Variants of a nanobody designed against acetone carboxylase

The starting design is a nanobody (VHH) modelled against the strands and loops of acetone carboxylase from Actinomycetes, possibly just one domain of it. All structures and binding effects here are computed, and none is measured.

Target sequence: MPACQTRPVSDRESPAICAAKGCRAAAIWAVVWNNPKLHAPDREKVWVACDEHKQPLADHLAVRSFLKRVEPLRAAD

Starting nanobody: QLQLVESGGGLVQAGGSMRLSCAASRNILLLTYGWHRQAPGKQRELVAKILLRSANYADSVKGRFTISRDNTKNTVYLQMNSLKVEDTAVYYCAAEDANGDDDYWGQGTQVTVSS

Numbering runs sequentially along each chain, with no antibody scheme. Of the nanobody's three binding loops, CDR1 meets target Ser10 to Arg12 and Leu73. CDR2 reaches target Asp42, Glu44 and the stretch from Arg69 to Ala75, while CDR3 lies along target Arg43, Lys45 and Val46. All mutations are in the binder.

1. Would Leu31 to Tyr with Glu96 to Arg make a stronger or a weaker candidate? Leu31 has no steady target contact, while Glu96 forms a salt bridge with target Arg43. Stronger, the prediction says, and both mutations carry forward. Tyr31 also lacks a steady partner, and Arg96 rests against Arg43 despite their like charges. Binder Asn99 gains a hydrogen bond to the backbone of target Val46, but the mutated residues' own contacts do not explain the improvement.

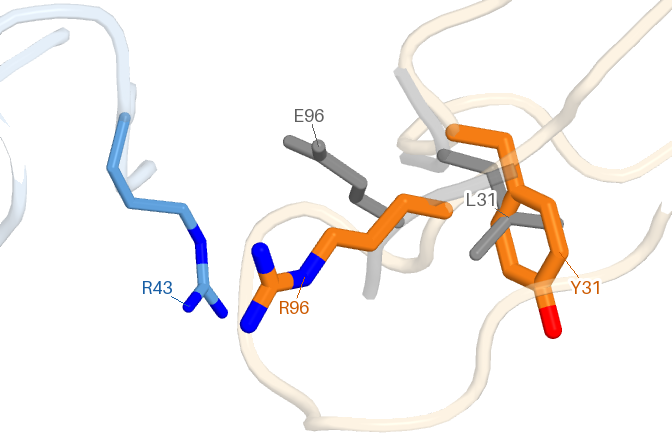
Glu96 to Arg and Leu31 to Tyr, with old side chains gray, new ones orange and target Arg43 blue. These views use one predicted model apiece and draw its polar contacts as dashes; the description keeps to bonds found in a majority of the models.

2. With Leu29 to Asn and Leu52 to Ile, would the binder hold on more firmly? Leu29 touches target Leu73, and Leu52 touches target Glu71. No, the predicted hold is far weaker than in the best design so far. No reliable binding pose emerges. Polar Asn may suit Leu73 poorly, or Ile's different branching may fit badly.

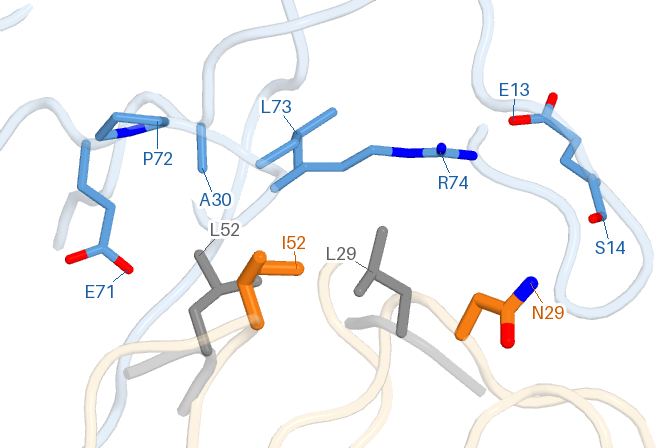
Leu52 to Ile and Leu29 to Asn, near target Glu71 and Leu73.

3. Do Asp97 to Gly and Gly100 to Met improve binding? Asp97 only grazes target Arg43, to which the backbone of Gly100 hydrogen-bonds. Yes, predicted binding improves, and both are kept. The Gly97 backbone now bonds to Arg43. Met100 retains its position's bond, adds a backbone bond to target Asp11, and lies against Asp11 and Arg12. Glycine's flexibility and methionine's reach may help CDR3 engage both target loops.

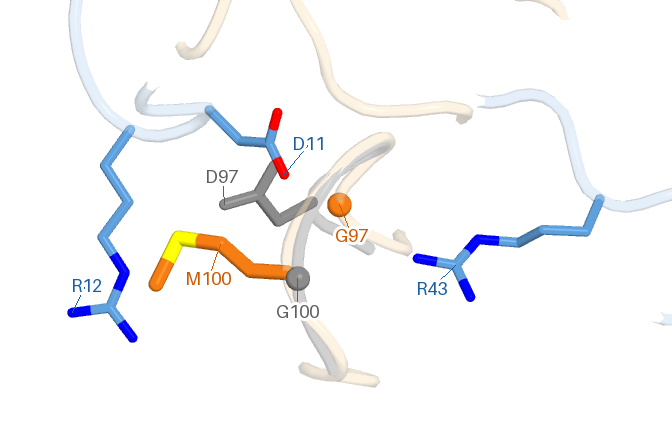
Gly100 to Met and Asp97 to Gly, with target Asp11, Arg12 and Arg43.

4. Is the candidate stronger or weaker with Leu51 to Glu and Met100 to Asp? Leu51 brushes a patch including target Val32, Glu44 and Glu71, while Met100 engages target Asp11, Arg12 and Arg43. Far weaker, by prediction. The complex is too uncertain to show contacts, but both new acids plausibly meet repulsion from acidic neighbours.

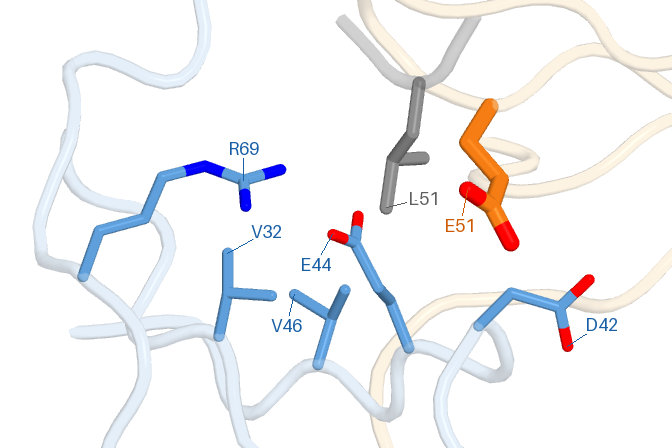
Leu51 to Glu, with target Val32, Glu44 and Val46.

5. Would Leu52 to Gly and Arg53 to Thr tighten the grip? Leu52 rests on target Glu71, and Arg53 bonds to the backbone of target Pro72 and touches Ala75. No, the computed grip is far looser. The binder finds no dependable placement, perhaps because the shortened residues cannot reach this stretch.

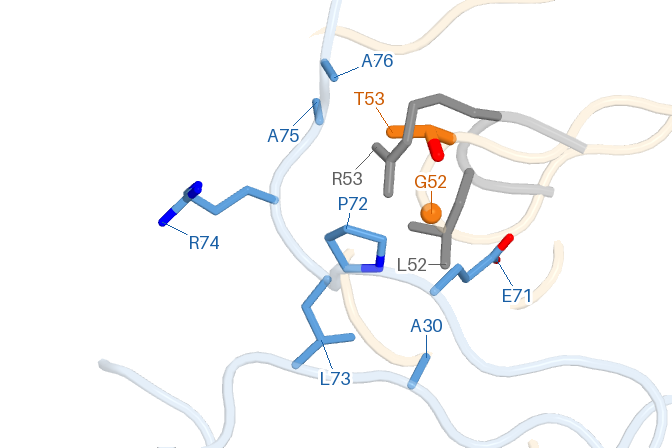
Arg53 to Thr and Leu52 to Gly, with target Glu71, Pro72 and Ala75.

6. Does binding benefit from Arg26 to Gly and Tyr31 to Gly? Arg26 now only skims target Arg12, and Tyr31 has come to rest on target Asp11. No, predicted binding is much worse. Neither glycine makes steady contact, and binder Leu29 leaves target Leu73. The glycines may make CDR1 too floppy.

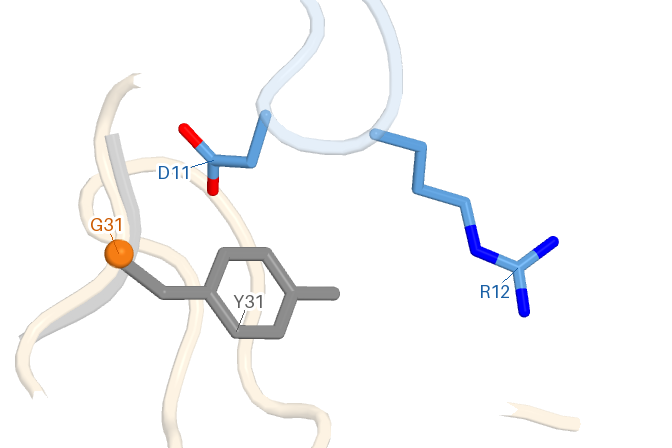
Tyr31 to Gly, with target Asp11 and Arg12.

7. Would Ala98 to Glu and Met100 to Asp strengthen or weaken the candidate? Both old residues make backbone bonds to target Asp11 and Arg43, and Ala98 touches target Val46. They weaken it greatly in the model. Glu98 reaches target Pro8 and Asp100 forms a salt bridge with Arg43, but binder positions 98 to 100 all lose their bonds to Asp11. Added negative charge probably repels that aspartate.

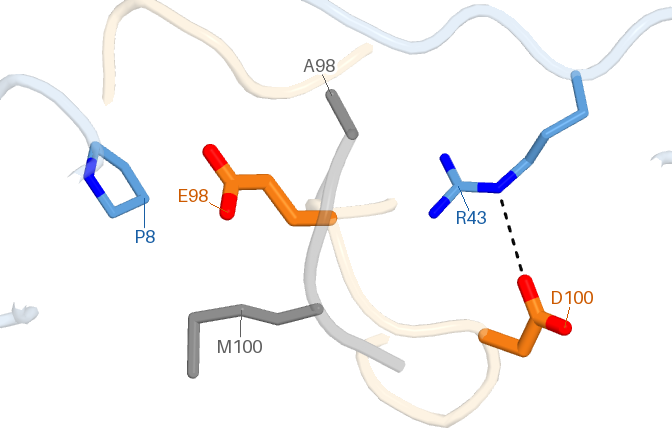
Ala98 to Glu and Met100 to Asp, with target Pro8 and Arg43 and the old binder laid onto the new pose.

8. Given Ala98 to Gly and Asn99 to Met, would the binder hold more tightly? Both old residues engage target Asp11 and Val46. No, it is predicted to hold far less tightly. Gly98 just brushes target Lys45, Met99 meets target Pro8, and binder Gly97 loses its bond to target Arg43. The lost hydrogen bonds are the likely cost.

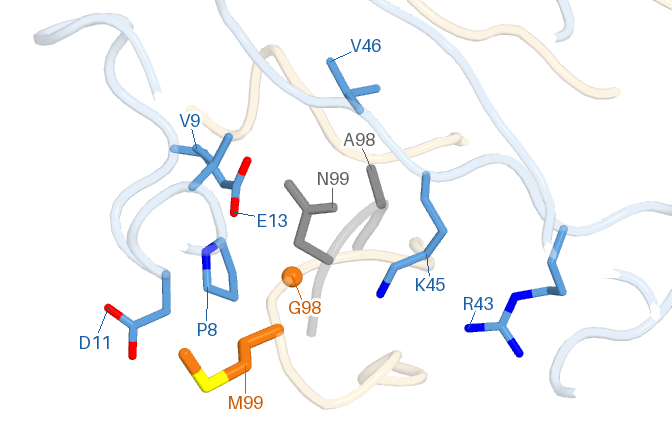
Asn99 to Met and Ala98 to Gly, with target Pro8, Asp11 and Val46.

9. Do Tyr31 to Ala and Leu52 to Pro help binding? Tyr31 leans on target Asp11, and Leu52 on target Glu71. No, modelled binding is far worse. No trustworthy pose results. Removing the ring may cost packing, and proline may distort CDR2.

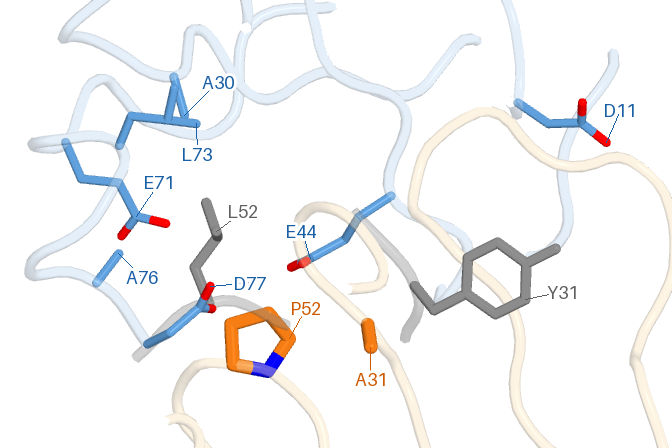
Leu52 to Pro and Tyr31 to Ala, with target Asp11 and Glu71.

10. Do Ala55 to Pro and Asp103 to Tyr give a stronger or a weaker candidate? Neither old residue steadily touches the target. Stronger, as computed, and this becomes the best design so far. The new residues make no steady contact either, but binder Leu51 settles onto target Val32 and Glu44, and binder Asp102 no longer sits near the like charge of target Asp11. The effect seems indirect, perhaps through a stiffer CDR2 or a less acidic CDR3.

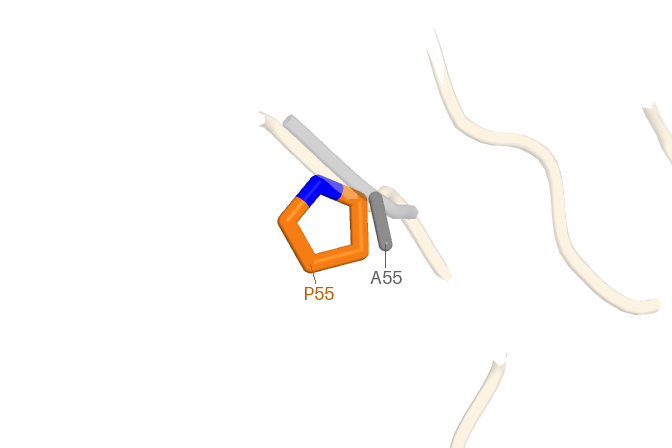
Ala55 to Pro, with no target residue close enough to draw.

11. Would the hold be firmer with Gly97 to Asn and Asn99 to Tyr? Gly97 bonds to target Arg43, and Asn99 to target Asp11 and Val46. No, it is expected to be less firm. Asn97 keeps the backbone bond, and Tyr99 lies against target Val9, Pro15, Val46 and Val48. That packing apparently fails to replace Asn99's hydrogen bonds.

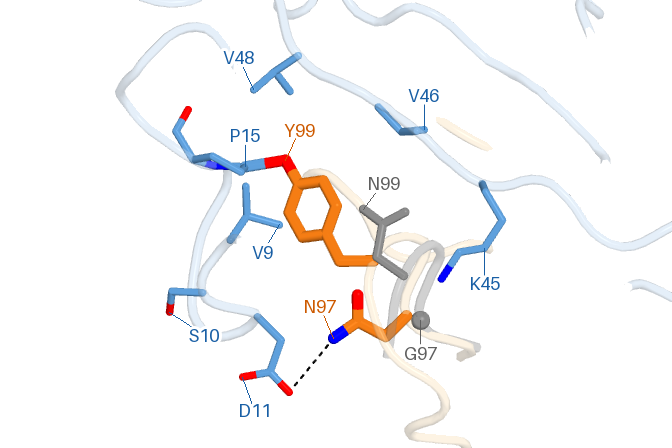
Asn99 to Tyr and Gly97 to Asn, with target Val9, Asp11 and Val46.

12. Is binding improved by Gly97 to Asp and Met100 to Asp? Both old residues bond to target Arg43, and Met100 also covers target Asp11 and Arg12. No, predicted binding falls sharply. Asp97 scarcely reaches Arg43, and Asp100 keeps only the backbone bond to it. Again, a short acid seems a poor partner for Asp11.

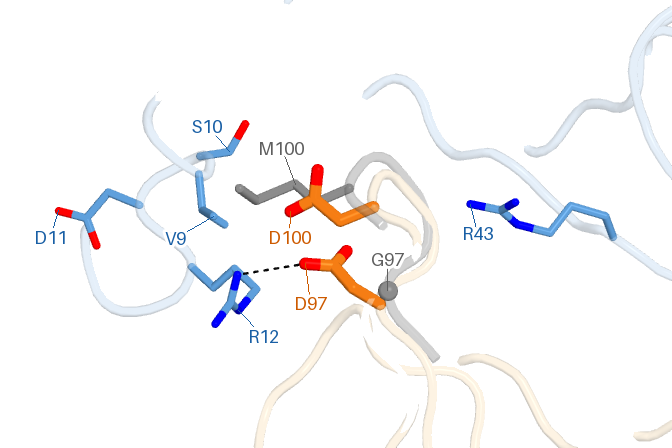
Met100 to Asp and Gly97 to Asp, with target Asp11, Arg12 and Arg43.

13. Would a variant with Leu30 to Tyr and Ser54 to Ala be stronger or weaker? Leu30 sits on target Pro15 and Val46, while Ser54 hydrogen-bonds to target Arg69 and Glu71. Much weaker, the model suggests. Its pose is unresolved, but alanine lacks serine's bonding hydroxyl, and tyrosine may crowd the nonpolar patch.

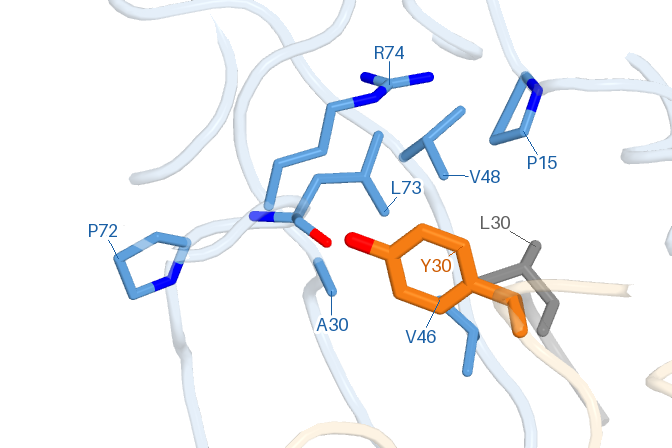
Leu30 to Tyr, laid onto the earlier pose, with target Pro15 and Val46.

14. With Leu51 to Ile and Ser54 to Met, would the binder grip more securely? Leu51 touches target Val32 and Glu44, and Ser54 bonds to target Arg69 and Glu71. No, far less securely, by prediction. No convincing complex forms. As in round 13, losing the hydroxyl may matter, though neither round isolates it.

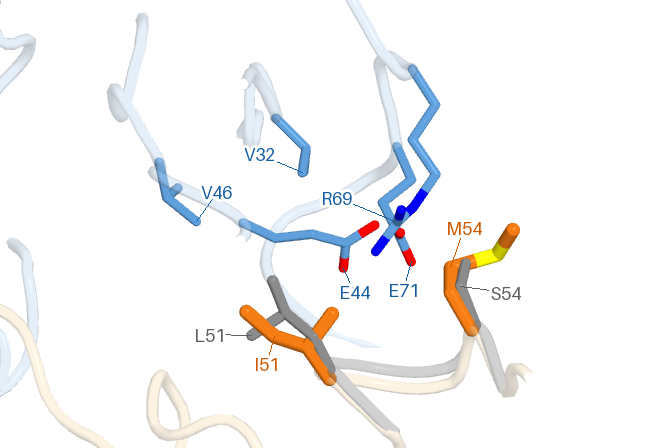
Leu51 to Ile and Ser54 to Met, laid onto the earlier pose, with target Val32, Arg69 and Glu71.

15. Do Asn99 to Tyr and Met100 to Trp improve binding? Both old residues hydrogen-bond to target Asp11. No, computed binding is worse. The pose shifts, with Tyr99 on target Thr6 and Val48, and Trp100 meeting target Arg7, Pro8 and Arg12. The rings may be too bulky to preserve the Asp11 bonds.

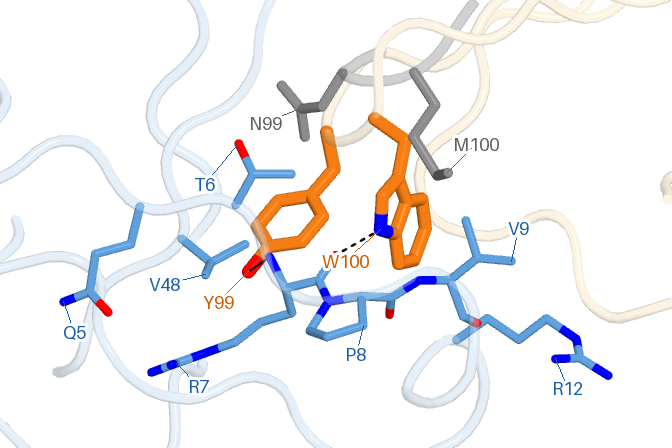
Met100 to Trp and Asn99 to Tyr, with target Thr6, Pro8 and Arg12.

16. Is a design with Leu52 to Phe and Asn99 to Trp stronger or weaker? Leu52 touches target Glu71, and Asn99 bonds to target Asp11 and Val46. Weaker, in the prediction. Phe52 spreads onto target Ala30, Val46 and Leu73, while Trp99 meets target Val9, Ala19 and Trp47. Wider packing again seems not to repay lost hydrogen bonds.

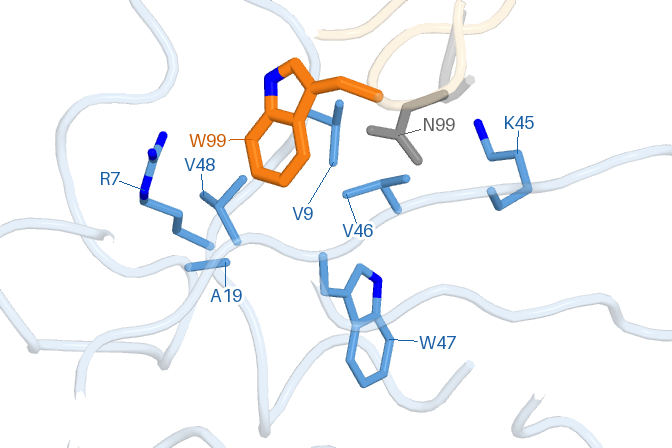
Asn99 to Trp, with target Val9, Ala19 and Trp47.

17. Would Leu29 to Asp and Arg53 to Gln give a firmer hold? Leu29 lies on target Pro15 and Leu73, and Arg53 engages target Pro72, Arg74 and Ala75. No, the modelled hold is far weaker. The binder cannot be placed with confidence. A charge probably suits the nonpolar patch badly, and glutamine lacks arginine's reach.

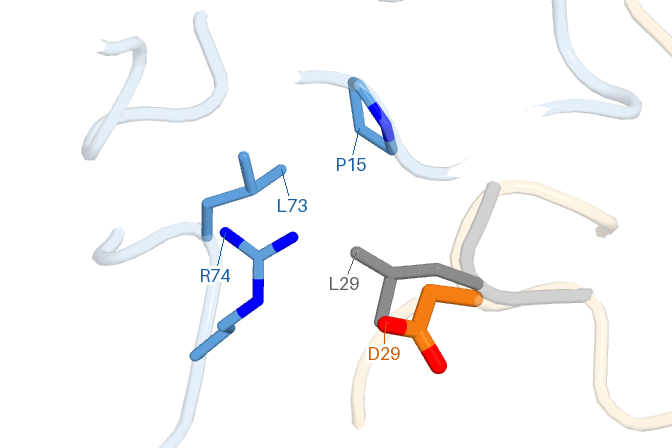
Leu29 to Asp, laid onto the earlier pose, with target Pro15 and Leu73.

18. Does binding gain from Tyr31 to Arg and Met100 to Tyr? Both old residues touch target Asp11, and Met100 also meets target Arg12 and Arg43. No, predicted binding is much worse. Without a reliable pose the cause is unclear, though Arg31 could repel the target's arginines or Tyr100 could crowd them.

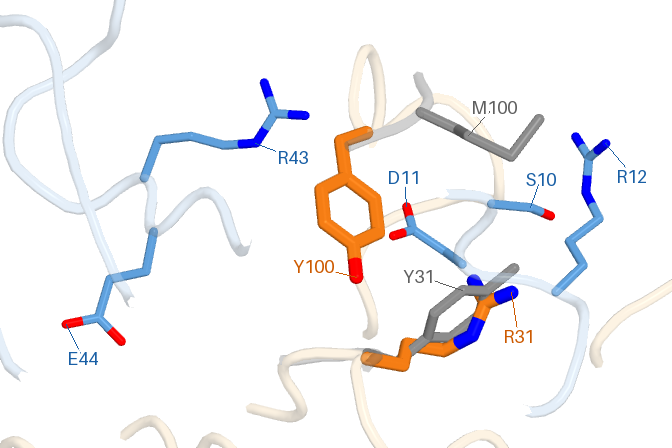
Met100 to Tyr and Tyr31 to Arg, laid onto the earlier pose, with target Asp11, Arg12 and Arg43.

19. With Lys49 to Ile and Arg96 to Gln, would the binder hold on more firmly? Lys49 bonds to the backbone of target Asp42, and Arg96 rests against target Arg43. No, far less firmly, as computed. The pose is uncertain. Isoleucine cannot supply lysine's hydrogen bond, which may contribute, as may the loss of Arg96's packing.

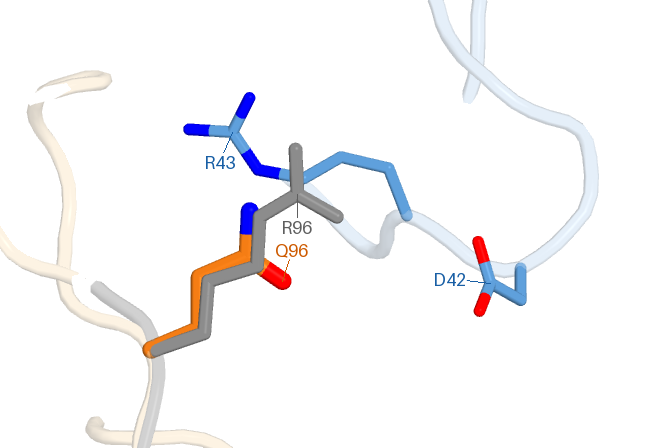
Arg96 to Gln, laid onto the earlier pose, with target Asp42 and Arg43.

The best design overall comes from round 10 and carries Leu31 to Tyr, Ala55 to Pro, Glu96 to Arg, Asp97 to Gly, Gly100 to Met and Asp103 to Tyr. It ranks far above the start in predicted binding, with moderate confidence in its interface.

Final nanobody: QLQLVESGGGLVQAGGSMRLSCAASRNILLYTYGWHRQAPGKQRELVAKILLRSPNYADSVKGRFTISRDNTKNTVYLQMNSLKVEDTAVYYCAARGANMDDYYWGQGTQVTVSS

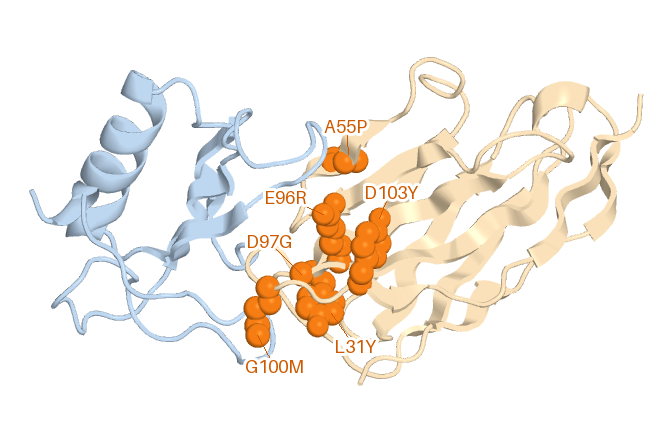
The final complex, with the target pale blue, the binder pale orange and side chains that differ from the start as orange spheres.

What does this target want from a binder? The predictions favor a CDR3 whose backbone bonds to both target Asp11 and Arg43, with small residues at binder positions 97 and 98, hydrogen-bonding Asn99 and flexible, nonpolar Met100. In CDR1 they favor leucines at 29 and 30 against target Pro15, Val46 and Leu73, with Tyr31 beside target Asp11. In CDR2 they favor leucines at 51 and 52, long Lys49 and Arg53 to reach the target's backbone, and small, polar Ser54 for target Arg69 and Glu71. Binder Arg96, Pro55 and Tyr103 accompany gains that their own contacts do not explain.

Because the mutations come in pairs, each single preference is an inference. Still, the predictions argue against acids at binder positions 29, 51, 98 and 100, against stripping the contacting side chains from CDR1 and CDR2, and against large residues at 99 that trade hydrogen bonds for packing.